# Designing an antibody against an Opitutae monooxygenase

The target is an antibiotic biosynthesis monooxygenase from Opitutae: MSHIVILEGSVPTDKLEACVELFAKNRLADTKTYDGCQSCLGAVNKSESVITLWTQWESAEHFDRYMEWRTERGDFAEVLSYFIGEPRITRSKLFFS

The starting binder is an antibody Fv: VH: QVQLVQSGAEVKKPGSSVKVSCKASGGTFKDLAFSWVRQAPGQGLEWMGWIIIIYGIANYAQKFQGRVIITADESSNTAYMELNSLKSEDTAVYYCAKVPPNPNSKKLRFSGFAFDIWGQGTMVTVSS VL: DIVLTQTPLSLPVSLGDQASISCRSSQSDEVFPGLNYVHWYLQKPGQSPKLLIYKVSNRFSGVPDRFSGSGSGTDFTLKISRVEAEDLGVYFCSQLSFSFRITFGAGTKLELK

Predicted structure:
Amino acid sequence: MSHIVILEGSVPTDKLEACVELFAKNRLADTKTYDGCQSCLGAVNKSESVITLWTQWESAEHFDRYMEWRTERGDFAEVLSYFIGEPRITRSKLFFS
Amino acid sequence: QVQLVQSGAEVKKPGSSVKVSCKASGGTFKDLAFSWVRQAPGQGLEWMGWIIIIYGIANYAQKFQGRVIITADESSNTAYMELNSLKSEDTAVYYCAKVPPNPNSKKLRFSGFAFDIWGQGTMVTVSS
Amino acid sequence: DIVLTQTPLSLPVSLGDQASISCRSSQSDEVFPGLNYVHWYLQKPGQSPKLLIYKVSNRFSGVPDRFSGSGSGTDFTLKISRVEAEDLGVYFCSQLSFSFRITFGAGTKLELK
């Protein structure tokens, strides 16, 4: 059963454009091609200065391997540096698409 | 193999600042990440922050946020830790430490951010 | 920042004993259950810390096989199957948090009875 991981967080308004660019050109681009990634979507709410990432994985284990890879590269630390506080991250099983 | 050599001991007055250096030799400096960890006399280890060279980002422990600045100079292969507004409680040995590099590619690999190589430590004494 | 609680703080042993040191984390990160970045260090008097075990159970290069690490979730353990004189000192656990910050435990002093 496919596994859904959603990340959502607030970004300072003066950093929002740079954050969207980082995700689009770098972080989501390599996530999209990682083994087991089935879907990789990013959305921005400009008025609330909120970014939402939606990713879909073949299994929970595929996401776990991806997160180990992302973490050990160190570039997730750069992503986190954009958010006010910590982003919310949730994991769910896909029940309808 | 990377070696880390730190600057010498310092005696400082309360309210002043200290900047400790950590020179790396061997390896490729841009591929490294460094942490700063201190140890007050007779006490345990206290993580202060780190810098990831290739991304140019630093992250700090909440206790030190606003007082510590961690930087690096690629031209001299040297990482720095500056601690401002010194108090007597800041008297400690200050260590730099690195995570393992990725020896087989330009991609960084941090092995879960373990610290494999430590500098010799720098004693900073804060007294009036 | 996360809190690591080490127990015991002092562990008196005789040479040849088994020793077990516990590290409990305040970070229960069910979002990333397979990402246990807990490490173990030994510091001898007058020396810098030395890495023993990284990522829960991986022995660092040159570390004797009498050292082993285990654990998951919030509970992690370092074991020494037979303590030798060179093993005496202070043991620290550390953990990388999800926010990419590091915490050390308070330390466990392994000492002769």
């Amino acid at each position: 059963m496919s596994h859904i991981v959603i990340l959502e967080g607030s970004v300072p308004t003066d950093k929002l454009e740079a954050c969207v660019e980082l995700f689009a050109k770098n972080r989501l681009a390599d996530t999209k091609t990682y083994d087991g990634c089935q879907s990789c979507l990013g959305a921005v709410n400009k008025s609330e200065s909120v970014i939402t990432l939606w990713t879909q994985w073949e299994s929970a284990e595929h996401f776990d391997r991806y997160m180990e890879w992302r973490t050990e590269r160190g570039d997730f630390a750069e992503v986190l540096s954009y958010f006010i506080g910590e982003p919310r991250i949730t994991r769910s099983k896909l029940f309808f698409s | 193999q990377v070696q880390l050599v730190q600057s010498g001991a310092e005696v400082k007055k309360p309210g002043s600042s200290v900047k400790v250096s950590c020179k790396a030799s061997g390896g490729t400096f841009k591929d490294l990440a460094f942490s700063w960890v201190r140890q007050a006399p007779g006490q345990g280890l206290e993580w202060m922050g780190w810098i990831i060279i290739i991304y140019g980002i630093a992250n700090y422990a909440q206790k030190f946020q606003g007082r510590v600045i961690i930087t690096a100079d690629e031209s001299s292969n040297t990482a720095y830790m500056e601690l401002n507004s010194l108090k007597s409680e800041d008297t400690a040995v200050y260590y730099c430490a690195k995570v393992p590099p990725n020896p087989n590619s330009k991609k960084l690999r941090f092995s879960g951010f373990a610290f494999d190589i430590w500098g010799q430590g720098t004693m900073v004494t804060v007294s009036s | 920042d996360i809190v690591l609680t080490q127990t015991p703080l002092s562990l008196p042993v005789s040479l040849g004993d088994q020793a077990s040191i516990s590290c409990r984390s305040s970070q229960s990160d069910e979002v990333f259950p397979g990402l246990n970045y807990v490490h173990w260090y030994l510091q001898k008097p007058g020396q810098s810390p030395k890495l023993l075990i990284y990522k829960v159970s991986n022995r660092f290069s040159g570390v004797p096989d009498r050292f082993s690490g285990s654990g998951s979730g919030t509970d992690f353990t370092l074991k020494i199957s037979r303590v030798e004189a060179e093993d005496l000192g202070v043991y620290f656990c550390s953990q990388l948090s999800f926010s990419f910050r590091i915490t050390f435990g308070a330390g466990t002093k392994l000492e002769l009875k």

The site centers on a mostly helical stretch of the target, from Phe63 to Leu80, and extends to Glu86, Ile89 and Arg91. The antibody's heavy-chain loops meet the turn around target Gly74, while its light-chain loops cover hydrophobic surface and the target's acidic Glu68 and Glu72. Numbering is sequential along each chain and follows no antibody scheme.

All structures here are computed models, and all binding outcomes are predictions, not measurements. Each design is made from the current lead, the best so far, beginning with the starting binder.

## The surface around target Thr71 and Gly74

Does the design with heavy-chain Tyr55→Phe/Gly112→Phe and light-chain Leu35→Ile/Phe100→Ser retain less affinity than the current lead? Yes, it is predicted to retain less. Light-chain Phe100 lies against target Thr71, Gly74, Phe76, Ala77 and Leu80, whereas the small serine reaches only Ala77. The heavy-chain mutations remove hydrogen bonds to target Arg73 and Glu72, and light-chain Ile35 trades target Met67 for Asp64. Any of these changes could contribute.

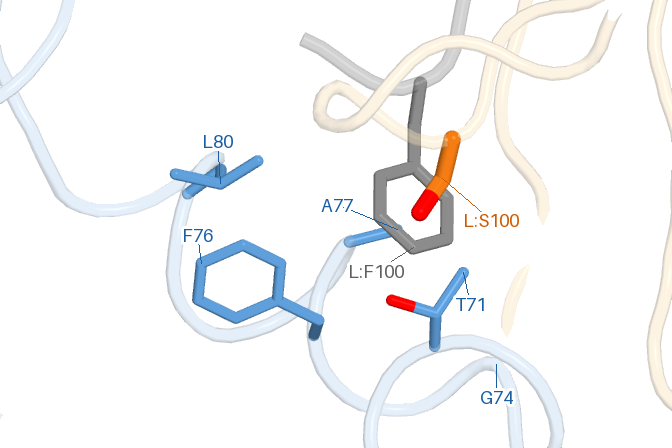
Light-chain Phe100→Ser, with the old side chain gray, the new one orange, and target Thr71, Gly74, Phe76, Ala77 and Leu80 blue. Each close-up shows one of several predicted models, with close polar atoms joined by dashes; the text goes by what most predictions agree on, which may be fewer bonds.

Is the antibody a worse binder after heavy-chain Tyr55→Ile and light-chain Phe32→Asp/Tyr37→Ser/Ser99→Gly? Yes, it is predicted to bind far worse. No reliable bound arrangement emerges, so only the old contacts offer clues. Three aromatic rings disappear together, including light-chain Phe32, which covers target Phe63, Met67 and Ile89. A charged aspartate probably suits that greasy patch poorly.

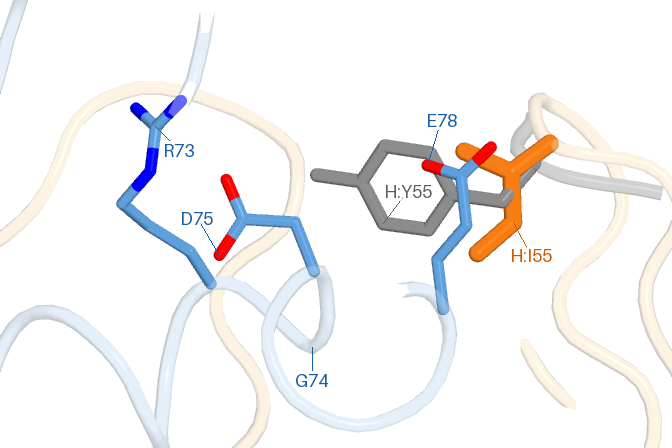
Heavy-chain Tyr55→Ile, laid onto the earlier design's pose, near target Arg73, Gly74 and Asp75.

Should we expect light-chain Phe100→Tyr to boost binding? No, expect essentially no change. Tyrosine keeps the ring and its contacts with target Thr71, Phe76, Ala77 and Leu80, though not Gly74. The added hydroxyl seems tolerated without being useful, and the starting binder remains the lead.

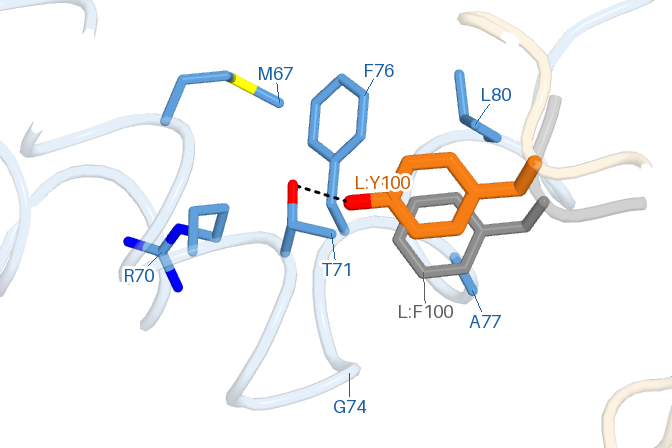
Light-chain Phe100→Tyr among target Thr71, Gly74, Phe76, Ala77 and Leu80.

Do heavy-chain Phe113→Ile and light-chain Tyr37→Ile impair binding? Yes, predicted binding is severely impaired. In the lead, light-chain Tyr37 rests on target Thr71 and Glu72, and heavy-chain Phe113 grazes Thr71. Shorter, branched isoleucines may leave this part of the helix unsupported, but the complex is too uncertain to show it.

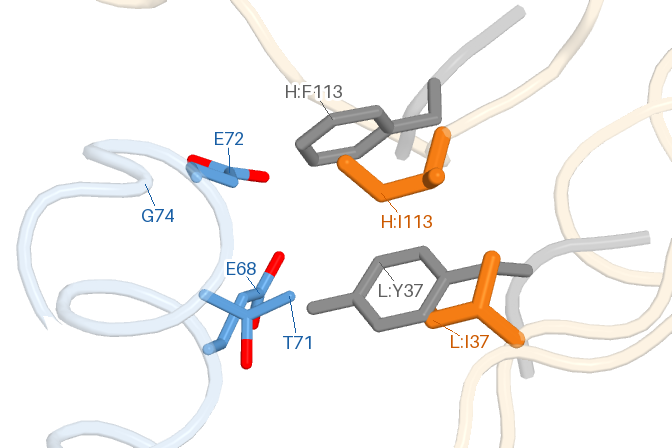
Light-chain Tyr37→Ile and heavy-chain Phe113→Ile near target Glu68, Thr71 and Glu72.

## The light-chain loops and neighboring CDR-H3

Do heavy-chain Leu108→Trp and light-chain Phe98→Arg compromise binding? No, the design roughly matches the lead in predicted binding and is not kept. The large tryptophan reaches target Glu68, Trp69 and Glu72, where leucine made little contact. The arginine, however, gives up phenylalanine's packing against target Phe76 and Ile89. A gain and a loss may be canceling out.

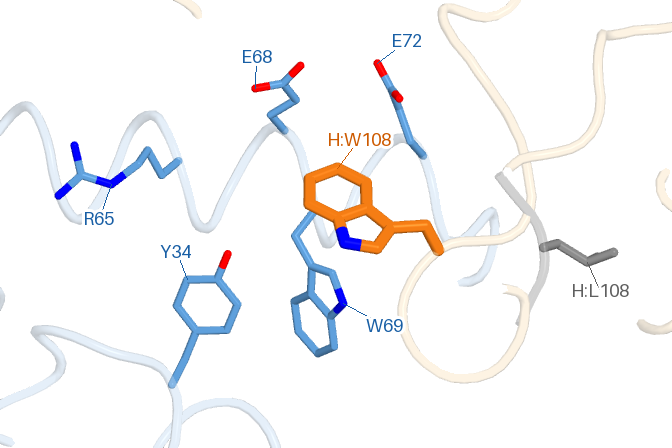
Heavy-chain Leu108→Trp near target Glu68, Trp69 and Glu72, with the old binder laid onto the new pose.

How do heavy-chain Phe110→Val and light-chain Phe98→Ser change binding? They erode it in the prediction. Valine keeps the backbone hydrogen bond to target Glu72 and leans on that residue, but no longer covers Arg73 and Gly74. Serine only skims target Phe76 and Leu80. Shrinking both rings probably leaves too little surface buried.

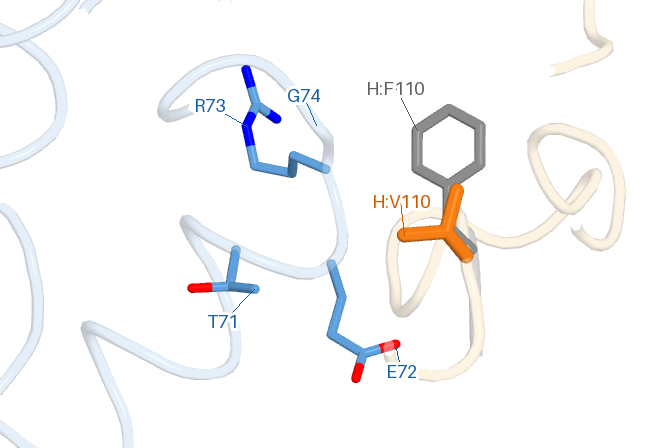
Heavy-chain Phe110→Val beside target Glu72, Arg73 and Gly74.

Does the light-chain Tyr37→Glu/Leu96→Tyr design retain less affinity than the lead? Yes, its predicted affinity is far lower. It cannot be placed on the target with confidence. Glutamate would bring negative charge toward target Glu68 and Glu72, so repulsion is plausible. The new tyrosine might also crowd target Thr71, which leucine only brushes.

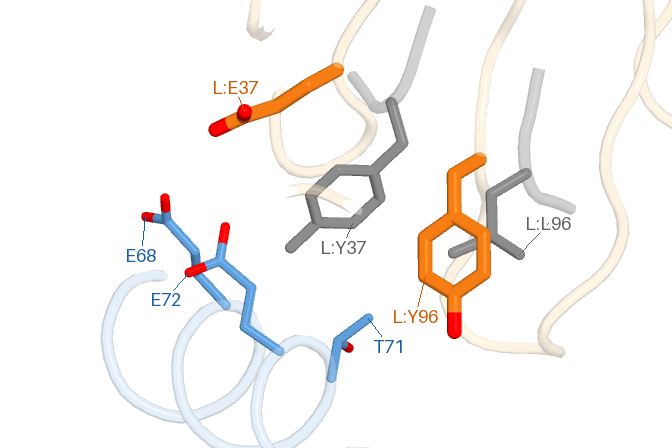
Light-chain Tyr37→Glu/Leu96→Tyr near target Glu68, Thr71 and Glu72.

Should we expect a boost from light-chain Ser99→His? No, predicted binding stays about the same, and the lead stands. Histidine keeps serine's contact with target Glu86 and adds a hydrogen bond, while light-chain Arg101 forms a salt bridge to the same glutamate. Polar groups must shed water to pair up, which may offset the gain.

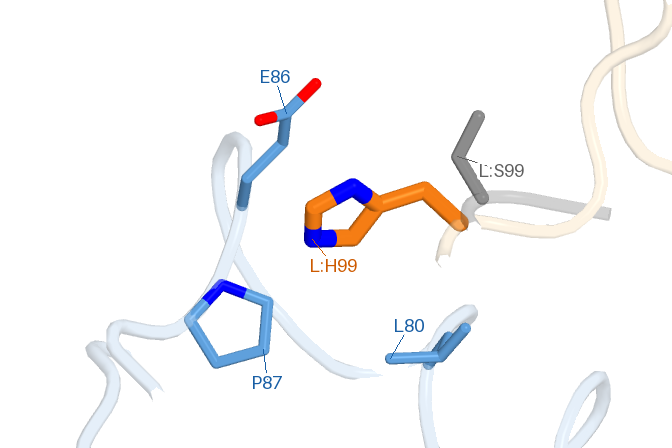
Light-chain Ser99→His beside target Leu80, Glu86 and Pro87.

Does light-chain Val31→Trp impair binding? No, modeled binding is left intact, with no gain to carry forward. Tryptophan still touches target Ile89 and Arg91 and adds Met67, but the backbone hydrogen bond to Arg91 goes. Light-chain Phe32 and Leu35 both let go of Met67, so the loop seems mainly to redistribute its contacts.

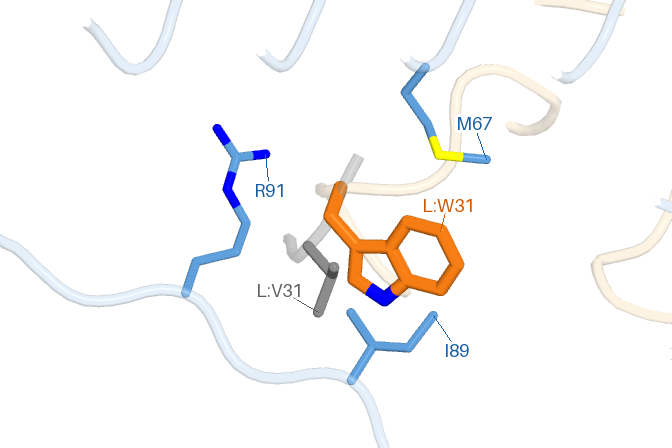
Light-chain Val31→Trp with target Met67, Ile89 and Arg91.

Do heavy-chain Arg109→Glu and light-chain Leu35→Thr/Tyr37→Trp/Phe100→Trp compromise binding? Yes, they are predicted to. On the light chain, Thr35 leaves target Met67 and Glu68, Trp37 only grazes Thr71, and Trp100 loses Thr71 and Phe76. Heavy-chain Glu109 finds no lasting partner. Heavy-chain backbone bonds to target Glu72 also vanish, as does the salt bridge from light-chain Lys55 to Glu68. New hydrogen bonds to target Glu86 apparently cannot compensate.

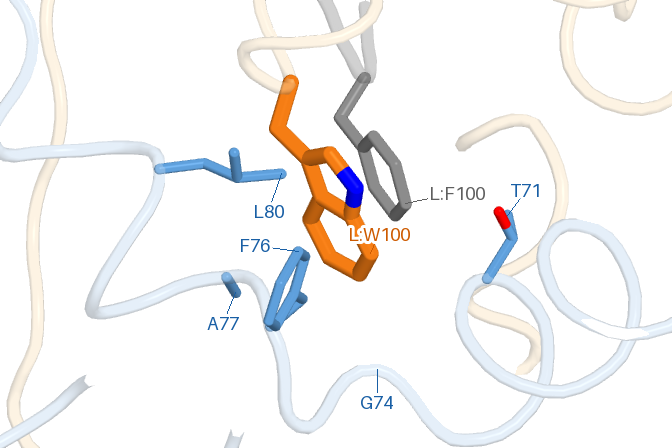
Light-chain Phe100→Trp among target Thr71, Gly74, Phe76, Ala77 and Leu80.

## The helical stretch from target Phe63 to Arg73

How do heavy-chain Phe113→Trp and light-chain Gly34→Trp change binding? They boost predicted binding, and this design becomes the current lead. Where glycine made no lasting contact, light-chain Trp34 covers target Phe63, Met67 and Ile89, taking over the first two from light-chain Phe32. Heavy-chain Trp113 settles against target Thr71 and hydrogen-bonds to its backbone, which a phenylalanine ring cannot do. Either mutation, or both, could account for the gain.

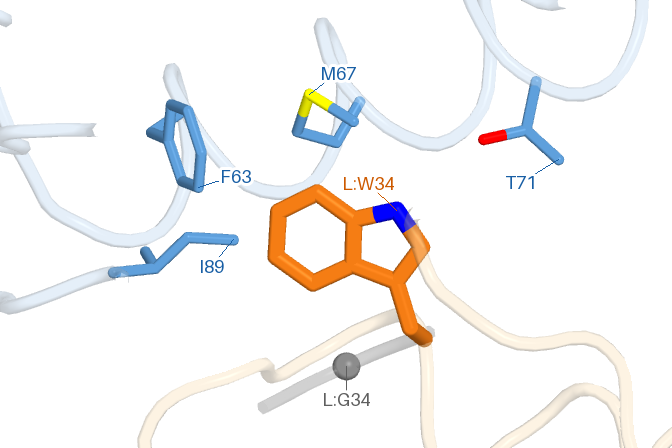
Light-chain Gly34→Trp near target Phe63, Met67, Thr71 and Ile89, with the old binder laid onto the new pose.

Does the heavy-chain Ile52→Leu/Lys107→Glu design retain less affinity than this new lead? No, predicted affinity is about the same, so neither mutation is kept. Leucine, like isoleucine, only skims target Gly74 and Ala77. Glutamate turns a glancing contact with target Arg73 into a salt bridge, yet the two mutations together bring no evident benefit.

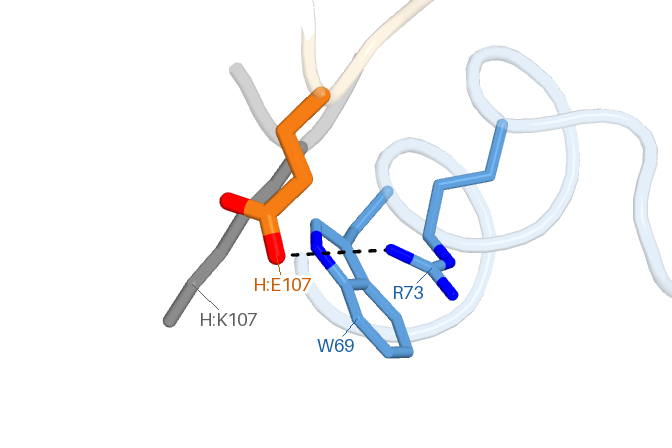
Heavy-chain Lys107→Glu beside target Trp69 and Arg73.

Is the antibody a worse binder after heavy-chain Gly112→Arg and light-chain Phe100→His? No, it is predicted to bind about as well, and the lead is unchanged. Arginine loses glycine's backbone hydrogen bond to target Glu72, suggesting that this bond is dispensable here. Histidine still offers a flat ring to target Thr71, Ala77 and Leu80, which may explain why it is tolerated.

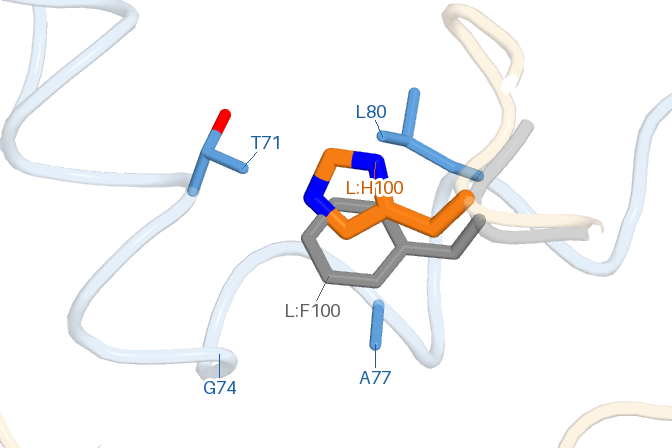
Light-chain Phe100→His with target Thr71, Gly74, Ala77 and Leu80.

Should we expect heavy-chain Asn104→Phe/Arg109→Tyr/Ser111→Gly and light-chain Trp34→Gly to boost binding? No, expect a decline. The tryptophan's packing on target Phe63, Met67 and Ile89 is gone, and light-chain Tyr37 loses a hydrogen bond to Glu72. Heavy-chain positions 104 and 111 have little or no contact to lose, and 109 keeps its backbone bond to target Glu72. That points toward light-chain Trp34 as important, without isolating it.

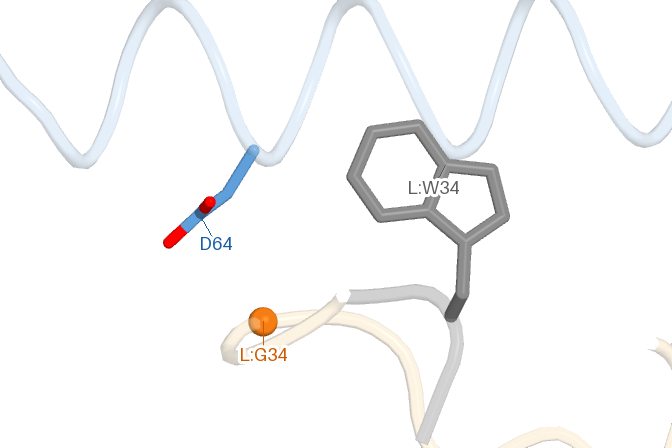
Light-chain Trp34→Gly near target Asp64, with the old binder laid onto the new pose.

Do heavy-chain Tyr55→Arg/Asn59→Asp/Phe110→Leu and light-chain Arg101→Asn impair binding? Yes, predicted binding falls sharply. Heavy-chain Arg55 gains a salt bridge to target Asp75 but sits near the target's like-charged Arg27 and Arg73. Heavy-chain Leu110 loses both the backbone bond to target Glu72 and the packing on Arg73 and Gly74. The other two mutated residues give up only faint contacts, although neighboring light-chain hydrogen bonds to target Glu86 also go. Repulsion and a loosened CDR-H3 may both contribute.

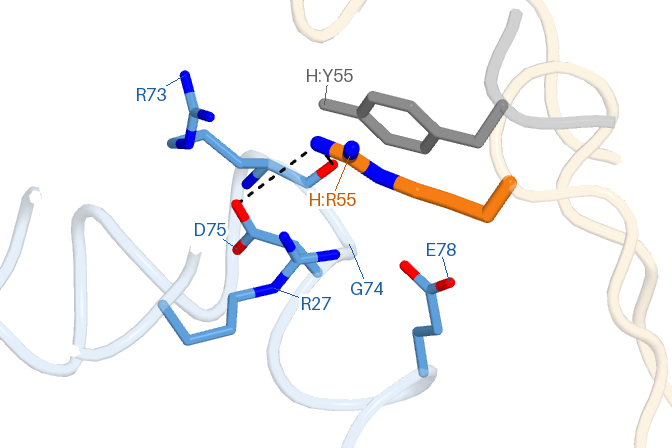
Heavy-chain Tyr55→Arg among target Arg27, Arg73, Gly74 and Asp75.

## Around target Glu68, Arg73 and Glu86

Do heavy-chain Leu108→Val/Ser111→Leu and light-chain Tyr37→Lys/Ser99→Leu compromise binding? No, they are a predicted improvement, and all four pass into the current lead. Light-chain Lys37 exchanges tyrosine's contacts with target Thr71 and Glu72 for a salt bridge to Glu68. Its positive charge plausibly suits this acidic spot in a way that serine, isoleucine, glutamate and tryptophan do not.

Light-chain Leu99 rests against target Glu86 where serine formed hydrogen bonds, and light-chain Phe98 and Phe100 pick up target Phe76. Both new heavy-chain residues touch the target only lightly, with Val108 giving up leucine's packing on target Trp69 and Glu72. The credit belongs to the set.

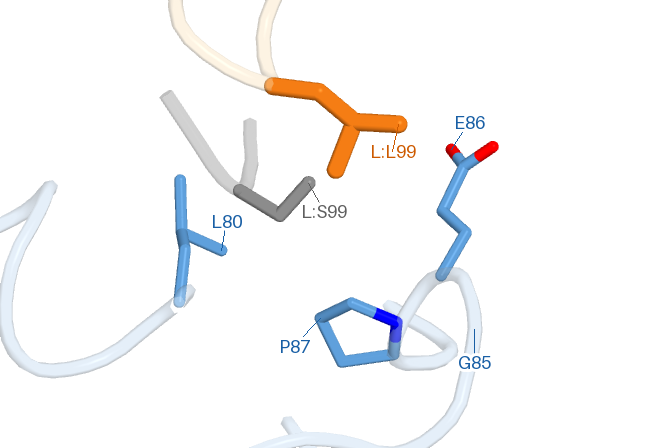
Light-chain Ser99→Leu beside target Leu80, Gly85, Glu86 and Pro87.

How do heavy-chain Ile57→Tyr and light-chain Glu30→Arg/Phe98→Tyr/Leu99→Phe change binding? They are predicted to erode it. Light-chain Tyr98 trades target Phe76 for Leu80, and heavy-chain Tyr55 slips off target Gly74. Yet heavy-chain Tyr57 adds target Ala77 and light-chain Phe99 adds Leu80, while light-chain position 30 stays marginal at target Arg91. These contacts do not clearly explain the decline.

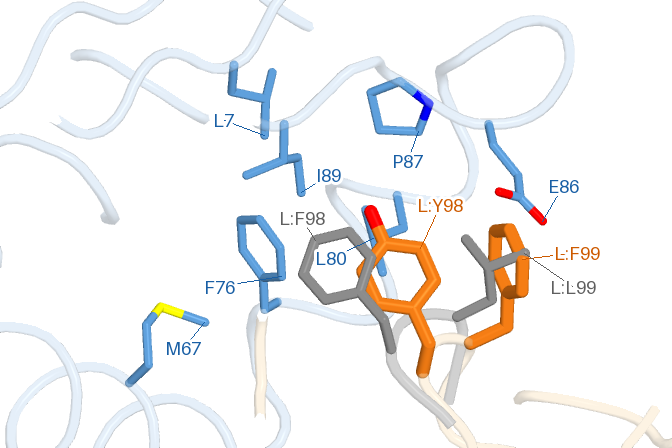
Light-chain Phe98→Tyr/Leu99→Phe among target Phe76, Leu80, Glu86 and Ile89.

Does the design with heavy-chain Lys107→Glu alone retain less affinity than the lead? No, it is predicted to hold more, and it becomes the lead. Lysine brushes target Arg73, and glutamate only brushes Trp69 and Arg73, so direct contacts do not explain the gain. A negative charge near the arginine may help. The same mutation brought no gain alongside heavy-chain Ile52→Leu in an earlier lead, despite a salt bridge, so its value seems to depend on the surrounding sequence.

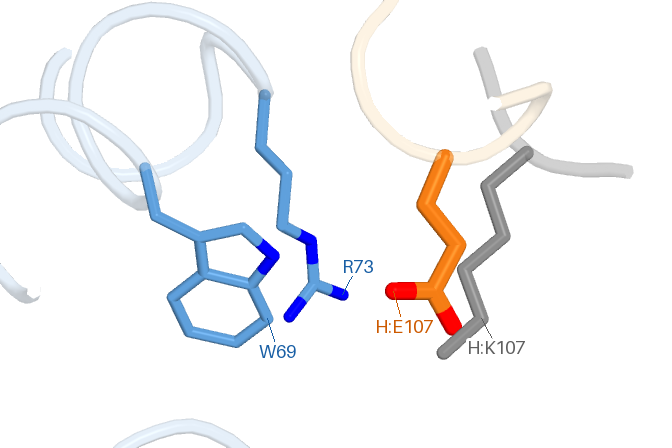
Heavy-chain Lys107→Glu with target Trp69 and Arg73.

## The whole interface

The best design carries heavy-chain Lys107→Glu/Leu108→Val/Ser111→Leu/Phe113→Trp and light-chain Gly34→Trp/Tyr37→Lys/Ser99→Leu. It is predicted to bind far better than the starting antibody, and its interface is modeled with confidence.

Its sequence is: VH: QVQLVQSGAEVKKPGSSVKVSCKASGGTFKDLAFSWVRQAPGQGLEWMGWIIIIYGIANYAQKFQGRVIITADESSNTAYMELNSLKSEDTAVYYCAKVPPNPNSKEVRFLGWAFDIWGQGTMVTVSS VL: DIVLTQTPLSLPVSLGDQASISCRSSQSDEVFPWLNKVHWYLQKPGQSPKLLIYKVSNRFSGVPDRFSGSGSGTDFTLKISRVEAEDLGVYFCSQLSFLFRITFGAGTKLELK

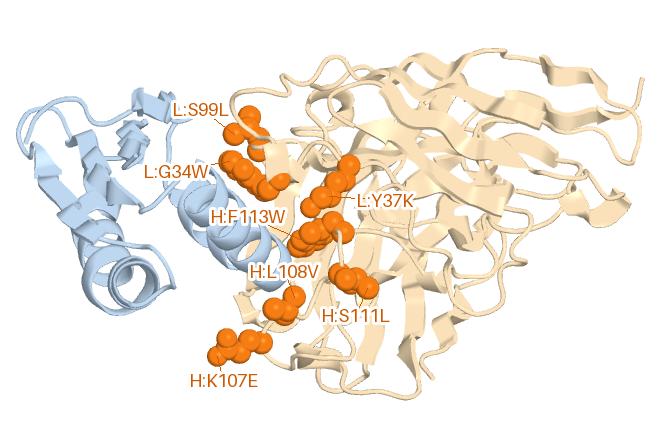
The final complex, with the target pale blue, the binder pale orange and the side chains that differ from the start as orange spheres.

On the target's hydrophobic surface, the predictions favor aromatic side chains. Light-chain Trp34 covers target Phe63 and Met67, light-chain Phe32 covers Ile89, and light-chain Phe98 and Phe100 share Phe76 and Leu80. Tyrosine or histidine appears acceptable at light-chain position 100, whereas designs containing serine or tryptophan there fare worse.

From target Thr71 to Asp75, they favor rings combined with hydrogen bonds to the target's backbone, supplied by heavy-chain Tyr55, Phe110 and Trp113. They also favor complementary charge: lysines at light-chain positions 37 and 55 facing the target's Glu68 and Glu72 patch and, in the final sequence, glutamate at heavy-chain position 107 near target Arg73.

The predictions disfavor designs that put an acid at light-chain position 32 or 37, arginine at heavy-chain position 55, or a smaller aliphatic residue in place of heavy-chain Phe110. Each of these warnings comes from designs with several mutations, so it marks a risk and does not establish a cause.